Biochemist: The site on this target, plipastatin synthase subunit E from Actinomycetes, is a mostly helical surface where greasy side chains lie among acids and bases. How does an antibody Fv cover the hydrophobic parts without leaving charged groups stranded?

The target sequence is: MDIATIENQIITWCRELGLKITSADDDFFACGGTSLTAVKLMNRADAQYSEDALSPDDLYERSSIAAIAATIHANLLETAPQR

The starting Fv is: VH: QVQLVQSGAEVKKPGASVKVSCKASGYTGTRSLFSWVRQAPGQGLEWMGVIVNEYAAAYAQKLQGRVTMTTDTSTSTAYMELRSLRSDDTAVYYCARFSQDYFDVWGQGTTVTVSS VL: DIQMTQSPSSLSASVGDRVTITCRASEDISSFHSWYQQKPGKAPKLLIYAASNLYTGVPSRFSGSGSGTDFTLTISSLQPEDFATYYCQQDIQDITFGQGTKLEIK

A model of the two together, with the target as the first chain:
Amino acid sequence: MDIATIENQIITWCRELGLKITSADDDFFACGGTSLTAVKLMNRADAQYSEDALSPDDLYERSSIAAIAATIHANLLETAPQR
Amino acid sequence: QVQLVQSGAEVKKPGASVKVSCKASGYTGTRSLFSWVRQAPGQGLEWMGVIVNEYAAAYAQKLQGRVTMTTDTSTSTAYMELRSLRSDDTAVYYCARFSQDYFDVWGQGTTVTVSS
Amino acid sequence: DIQMTQSPSSLSASVGDRVTITCRASEDISSFHSWYQQKPGKAPKLLIYAASNLYTGVPSRFSGSGSGTDFTLTISSLQPEDFATYYCQQDIQDITFGQGTKLEIK
């Protein structure tokens, strides 16, 4: 799964959660994200991608939509079956 | 099926702390959100916070600084600690599973009484 | 904080009646809205989620409607086991509950 697909999914979820997102450069918290919406986003990522696909520490440290997507993408590469 | 079983009733003095436990049974698989909701006598429901895993919690703003929520995945147990207790903290404390934007499974409740 | 105001605060009705309870949010919460039933001494039970979706196992006489700020719970034909307190809930940014509506037998 490519990072652009993940990025679009994160944008969709953020909008469903009531955030005013206009681009992947937007910051989750600056656009209205709260601790509750962060928890909901992480739960959706767990259900859609993999357990712990988006950690709290990563989300709070790197909270732009692009960074969230990159975090999830990197974690999917780590948890995928290897050779 | 999931069941949530909470620890027993507590009587505390103002200024003390209380820690309520919530043990999940029948729970397997991926991360679930455990949330705490309290209800003062004769009053409505008040959300206290939610915890995703041992690292992440979101607390109601009015309780920020007084509440800590934790989990122990090895025992499938969630904990809520409320510090600096006041008489208006007297309530029944429920743990609940927060799933897809709603509370679908609730514990039996734990009565906490704060009196001088 | 988003305030959730239920109307009425209490209601007397007879078995077989159609009952309507309303909930108003102080700001637009889209469809991030749920209804719960609570009987004395018991934990709440989920009835309706996402404004209009009936939770599994809930009798079909219960229905929810609304979006934005105005939400309605309807019981189409009241049964003896429906006498309880009903709470609405929003969860768009934080979680708040309405003050409750007590439904009593007439």

Structural biologist: We can take that one position at a time. All the structures and binding effects here are computed, and none is measured. Numbering runs sequentially along each chain. HC and LC mark the antibody's heavy and light chains, and residues with neither label belong to the target.

Biochemist: Round 1 is HC F98W, in CDR-H3, where the phenylalanine rests against L36 and K40.

Structural biologist: Predicted binding is essentially unchanged. Tryptophan keeps K40 but loses L36, and HC D101 no longer lies against K40. The larger ring seems to offer nothing extra, so the starting design remains the current lead.

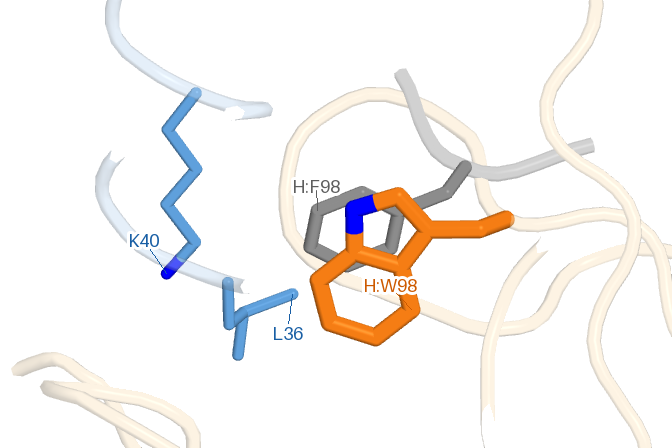
HC F98W beside target L36 and K40, with the old side chain gray, the new one orange and target residues blue. Throughout, dashed lines are the polar contacts of just the one model drawn; the description keeps to bonds found in a majority of the models.

Biochemist: Round 2 is LC Q93M, in CDR-L3. The glutamine hydrogen-bonds to the backbone of L17, and its own backbone bonds to T34.

Structural biologist: The calculation has no real preference, and glutamine stays. Methionine loses both bonds and only grazes its neighbors, including L17, G18 and T34, while HC T30 picks up E51. Those changes may roughly cancel.

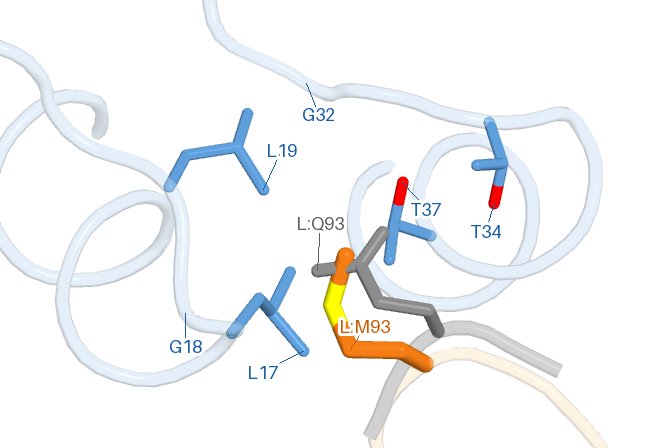
LC Q93M among target L17, G18, L19 and T34.

Biochemist: Round 3 combines HC R31S + LC F32S + LC I95L. The CDR-H1 arginine forms salt bridges with D46 and D52, the CDR-L1 phenylalanine covers E16 and L17, and the CDR-L3 isoleucine touches L36.

Structural biologist: This variant is predicted to bind worse and is dropped. It has no reliable pose, so its contacts are unknown. Small serines plausibly cannot replace a charge pair and an aromatic surface, but no single mutation can be blamed.

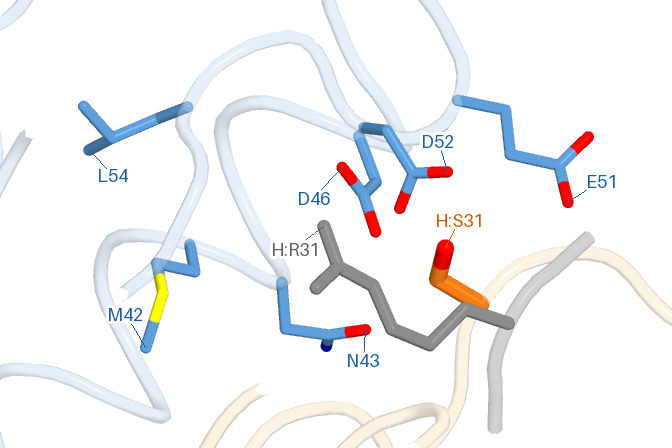
HC R31S, laid onto the earlier design's pose, near target N43, D46 and D52.

Biochemist: Round 4 is HC V52I, in CDR-H2, where valine sits against V39.

Structural biologist: It is expected to be about as strong a binder, so it is not kept. Isoleucine retains V39 and reaches S35 and P56, but touching more residues brings no evident benefit.

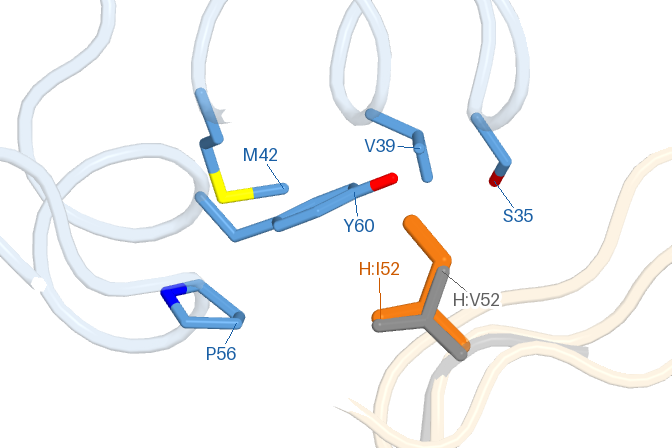
HC V52I near target S35, V39 and P56, with the old binder laid onto the new pose.

Biochemist: Round 5 is HC G29R, in CDR-H1. The glycine only brushes E51.

Structural biologist: The prediction hardly moves, and glycine stays. Arginine skims D46 and E51 without forming a salt bridge, and LC Q93 loses its bond to L17. Merely placing a positive charge near acids seems insufficient.

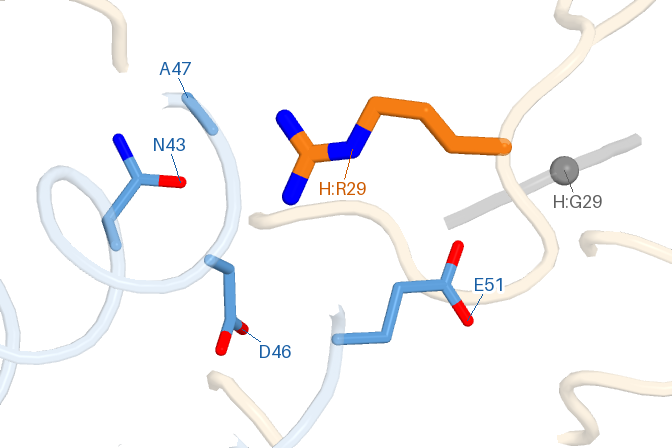
HC G29R near target D46 and E51.

Biochemist: Round 6 is HC V52L, again replacing the valine that touches V39.

Structural biologist: This one is favored by the calculation and becomes the current lead. Leucine lies against M42 and N43. It has the same atoms as isoleucine but branches farther from the backbone, so the difference is probably one of shape and reach along this helix.

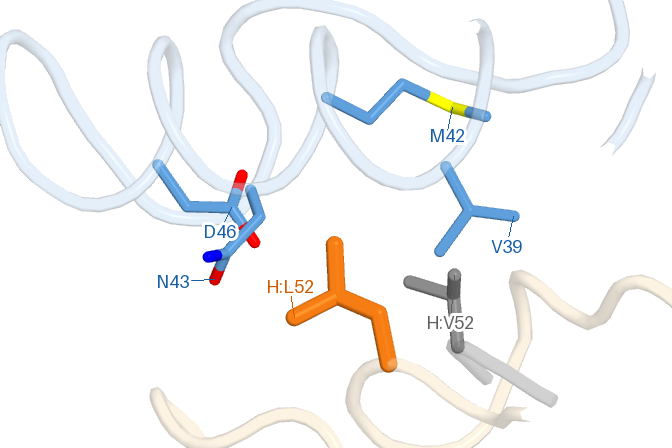
HC V52L beside target V39, M42 and N43.

Biochemist: Round 7 is HC L52Y + LC F32R + LC D91Q. The leucine touches M42 and N43, and the phenylalanine E16, L17 and G18. The aspartate, in CDR-L3, holds K40 through a salt bridge and a backbone hydrogen bond.

Structural biologist: The combination is expected to be a weaker binder and is set aside. Tyrosine contacts V39, M42 and P56 and hydrogen-bonds to D46, and HC W47 meets L36. Arginine pairs with E16 but also comes close to the positive R44, while glutamine scarcely reaches K40. Repulsion and lost contacts may outweigh the gains, though the mutations cannot be separated here.

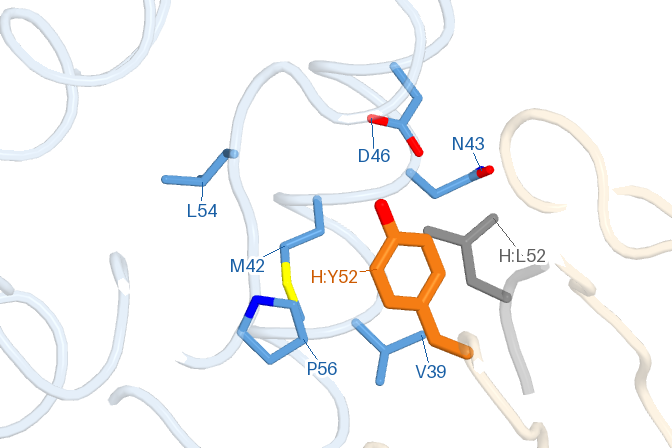
HC L52Y near target V39, M42, D46 and P56.

Biochemist: Round 8 is HC A58D + HC D101E. The CDR-H2 alanine touches S35, and the CDR-H3 aspartate has no persistent target contact in the current lead.

Structural biologist: The pair is predicted to bind better, and both mutations carry forward. HC D58 lies against T34 and hydrogen-bonds to the side chain and backbone of S35, while HC E101 makes no lasting contact. Elsewhere, HC R31 bonds to the M42 backbone, HC L33 meets S35, HC Y55 meets D57, and LC F32 loses E16. A carboxylate suits the hydroxyl and exposed amide at the start of a helix, which is a plausible explanation, but neither mutation is tested alone.

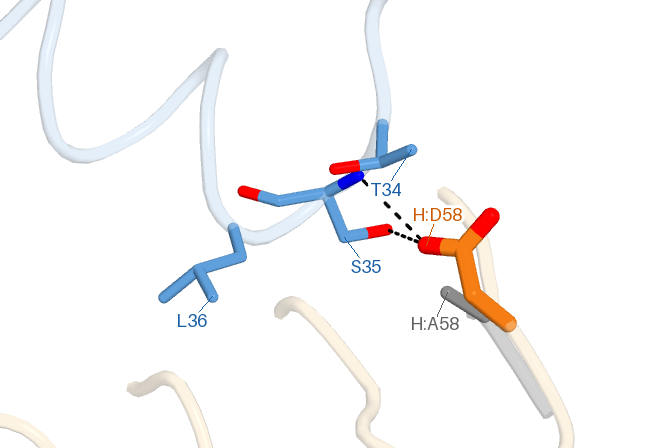
HC A58D beside target T34, S35 and L36, with the old binder laid onto the new pose.

Biochemist: Round 9 is HC T30L + HC A56R + LC D91T. The CDR-H1 threonine grazes P56. The CDR-H2 alanine touches Y60 and bonds to S35 through its backbone, and the aspartate still pairs with K40.

Structural biologist: The calculation disfavors this set, so none of it stays. Leucine finds no stable partner. Arginine keeps the S35 bond and lies against F29 and Y60. Threonine keeps the backbone bond to K40 but loses the salt bridge. That is the most visible loss, yet the cost could come from any of the mutations.

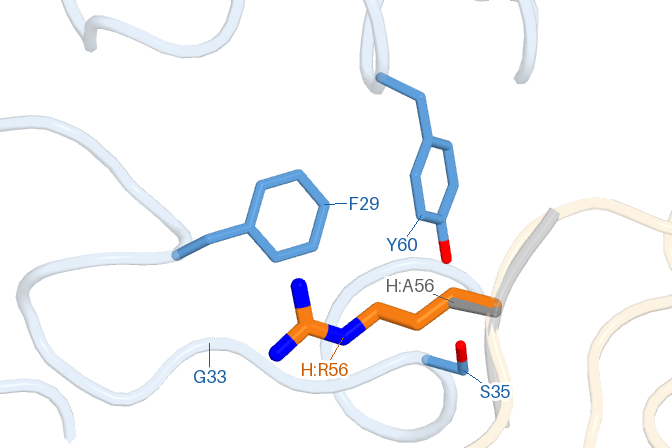
HC A56R near target F29, S35 and Y60.

Biochemist: Round 10 is HC Y55I + LC I92L + LC Q93F. The CDR-H2 tyrosine contacts P56, D57 and Y60, with a hydrogen bond to D57. In CDR-L3, the isoleucine touches L17 and its backbone bonds to K40. The glutamine bonds to the backbones of L17 and G18, touches T37, and bonds to T34 through its own backbone.

Structural biologist: This design is expected to be a stronger binder and takes over as the current lead. HC I55 keeps the tyrosine's neighbors without the hydrogen bond, and LC L92 makes only glancing contacts. LC F93 covers G18 and L19 and retains the T34 bond. LC F32 regains E16, while HC A56 loses its S35 bond and HC D58 leaves T34. A flat ring may cover that loop better than glutamine or flexible methionine, but the credit belongs to the whole set.

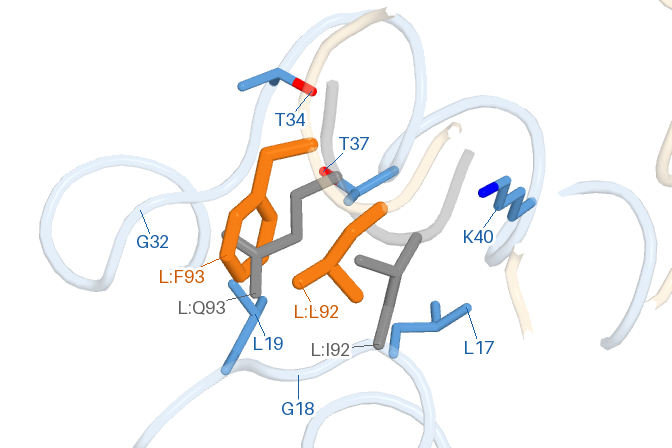
LC Q93F and LC I92L near target L17, G18, L19, T34 and K40.

Biochemist: Round 11 is LC D91Q alone, at the aspartate with the salt bridge and backbone bond to K40.

Structural biologist: It is predicted to bind about as well, and aspartate stays. Glutamine keeps only the backbone bond. So the salt bridge seems dispensable in this design, which cautions against blaming its loss for rounds 7 and 9.

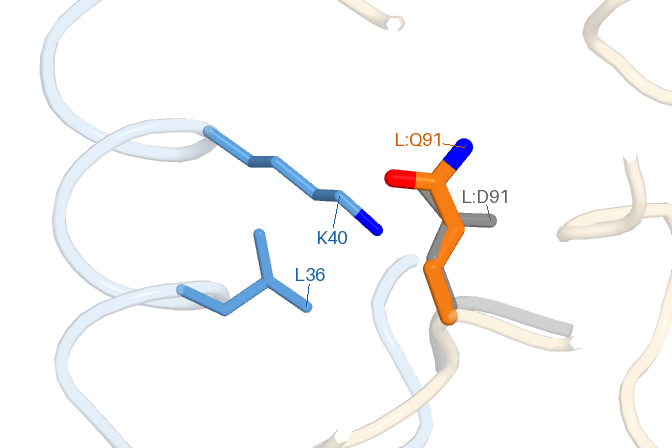
LC D91Q beside target L36 and K40.

Biochemist: Round 12 is HC A56P + LC Y55H. The alanine touches Y60, and the tyrosine, in CDR-L2, has no regular contact.

Structural biologist: The pair is neither favored nor disfavored by the calculation, and is not adopted. Neither new residue holds the target. HC L52 trades Y60 for P56, HC I55 loses D57, and LC F32 loses E16. The contacts don't explain why this costs so little.

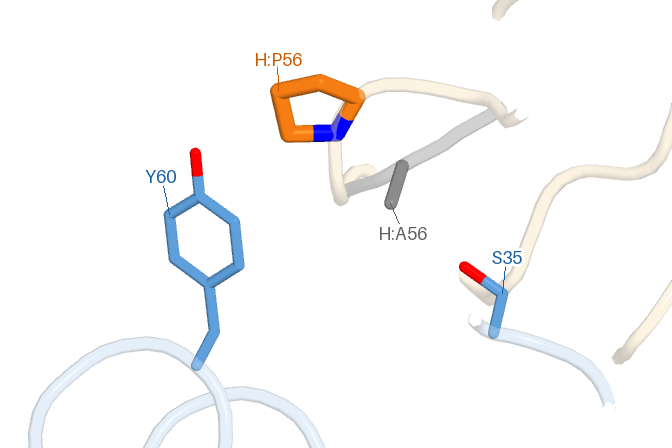
HC A56P near target S35 and Y60.

Biochemist: Round 13 is HC T28R, at a CDR-H1 threonine with no sustained contact.

Structural biologist: Expected binding is much the same, so threonine stays. Arginine finds no partner either, presumably being too far away.

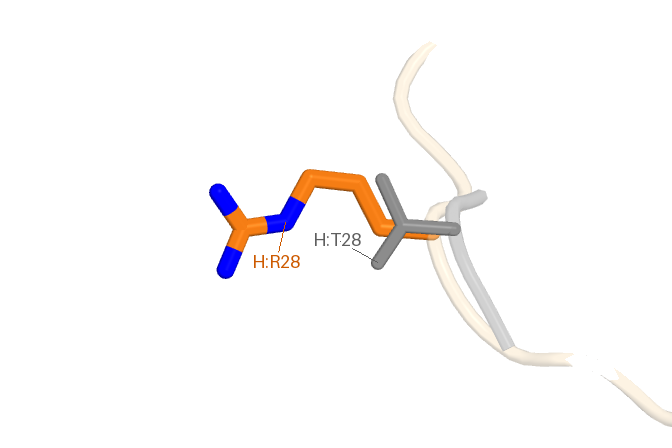
HC T28R, with no target residue close enough to be drawn.

Biochemist: Round 14 is LC D94T, in CDR-L3, where the aspartate just brushes L36.

Structural biologist: The calculation is indifferent, and the current lead stands. Threonine touches L36 just as lightly, so charge seems to matter little here.

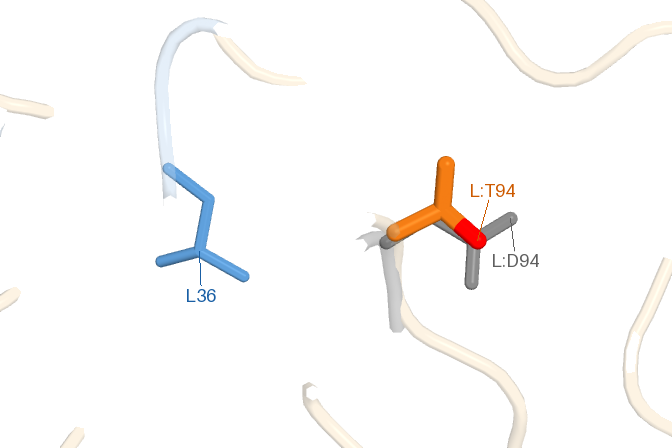
LC D94T near target L36.

Biochemist: Round 15 is HC T28R + HC E54N. Neither the threonine nor the CDR-H2 glutamate engages the target consistently.

Structural biologist: Predicted binding stays level, and neither is kept. Both replacements also lack steady partners, which probably explains why the shift in charge does so little.

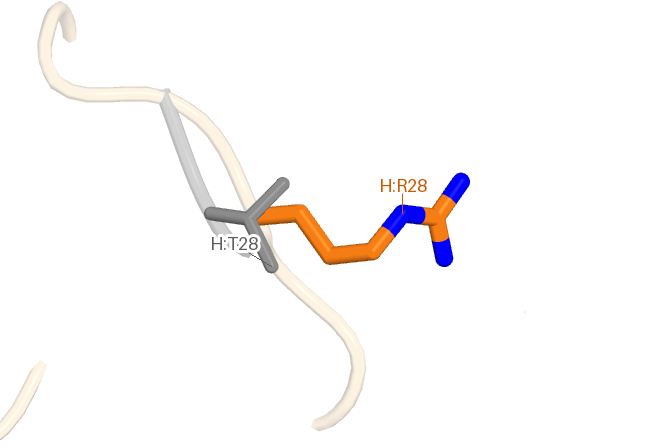
HC T28R, without any target residue near enough to show.

Biochemist: Which design comes out best overall?

Structural biologist: The one from round 10, carrying HC V52L + HC Y55I + HC A58D + HC D101E + LC I92L + LC Q93F. It is predicted to bind far better than the start, with a confidently modelled interface.

Its sequence is: VH: QVQLVQSGAEVKKPGASVKVSCKASGYTGTRSLFSWVRQAPGQGLEWMGVILNEIAADYAQKLQGRVTMTTDTSTSTAYMELRSLRSDDTAVYYCARFSQEYFDVWGQGTTVTVSS VL: DIQMTQSPSSLSASVGDRVTITCRASEDISSFHSWYQQKPGKAPKLLIYAASNLYTGVPSRFSGSGSGTDFTLTISSLQPEDFATYYCQQDLFDITFGQGTKLEIK

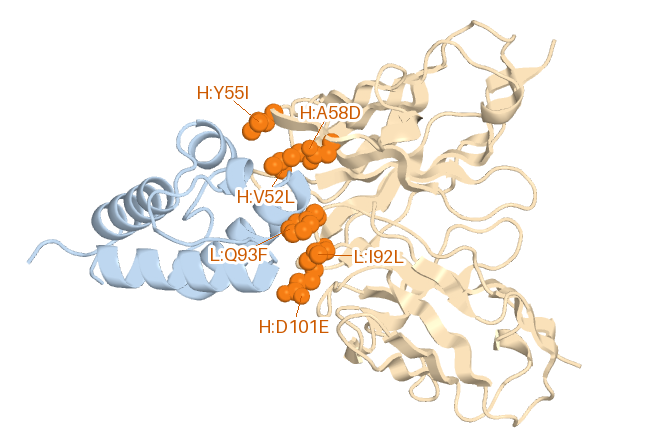
The whole final complex, with the target pale blue, the binder pale orange and side chains that differ from the start as orange spheres.

Biochemist: So what does this target want from a binder?

Structural biologist: The predictions favor a hydrophobic center, with HC L33 and HC F98 over L36 and V39. At HC 52 they prefer leucine to valine or isoleucine, and in the best design it meets V39 and Y60. Beside it, HC I55 covers P56, D57 and Y60. Aromatic rings at LC 32 and LC 93 cover the stretch from E16 to L19.

Around these, the favored design has well-placed polar groups. HC D58 bonds to S35, HC R31 to N43 and D46, HC T30 to D52, and the HC Q100 backbone to N43. LC 91 bonds to K40 through its backbone and tolerates either aspartate or glutamine.

The predictions discourage shrinking HC R31 and LC F32 together, or putting arginine at LC 32, near R44, though both warnings come from combined mutations. They give no reward for a larger ring at HC 98, or for charge changes at positions that never properly reach the target.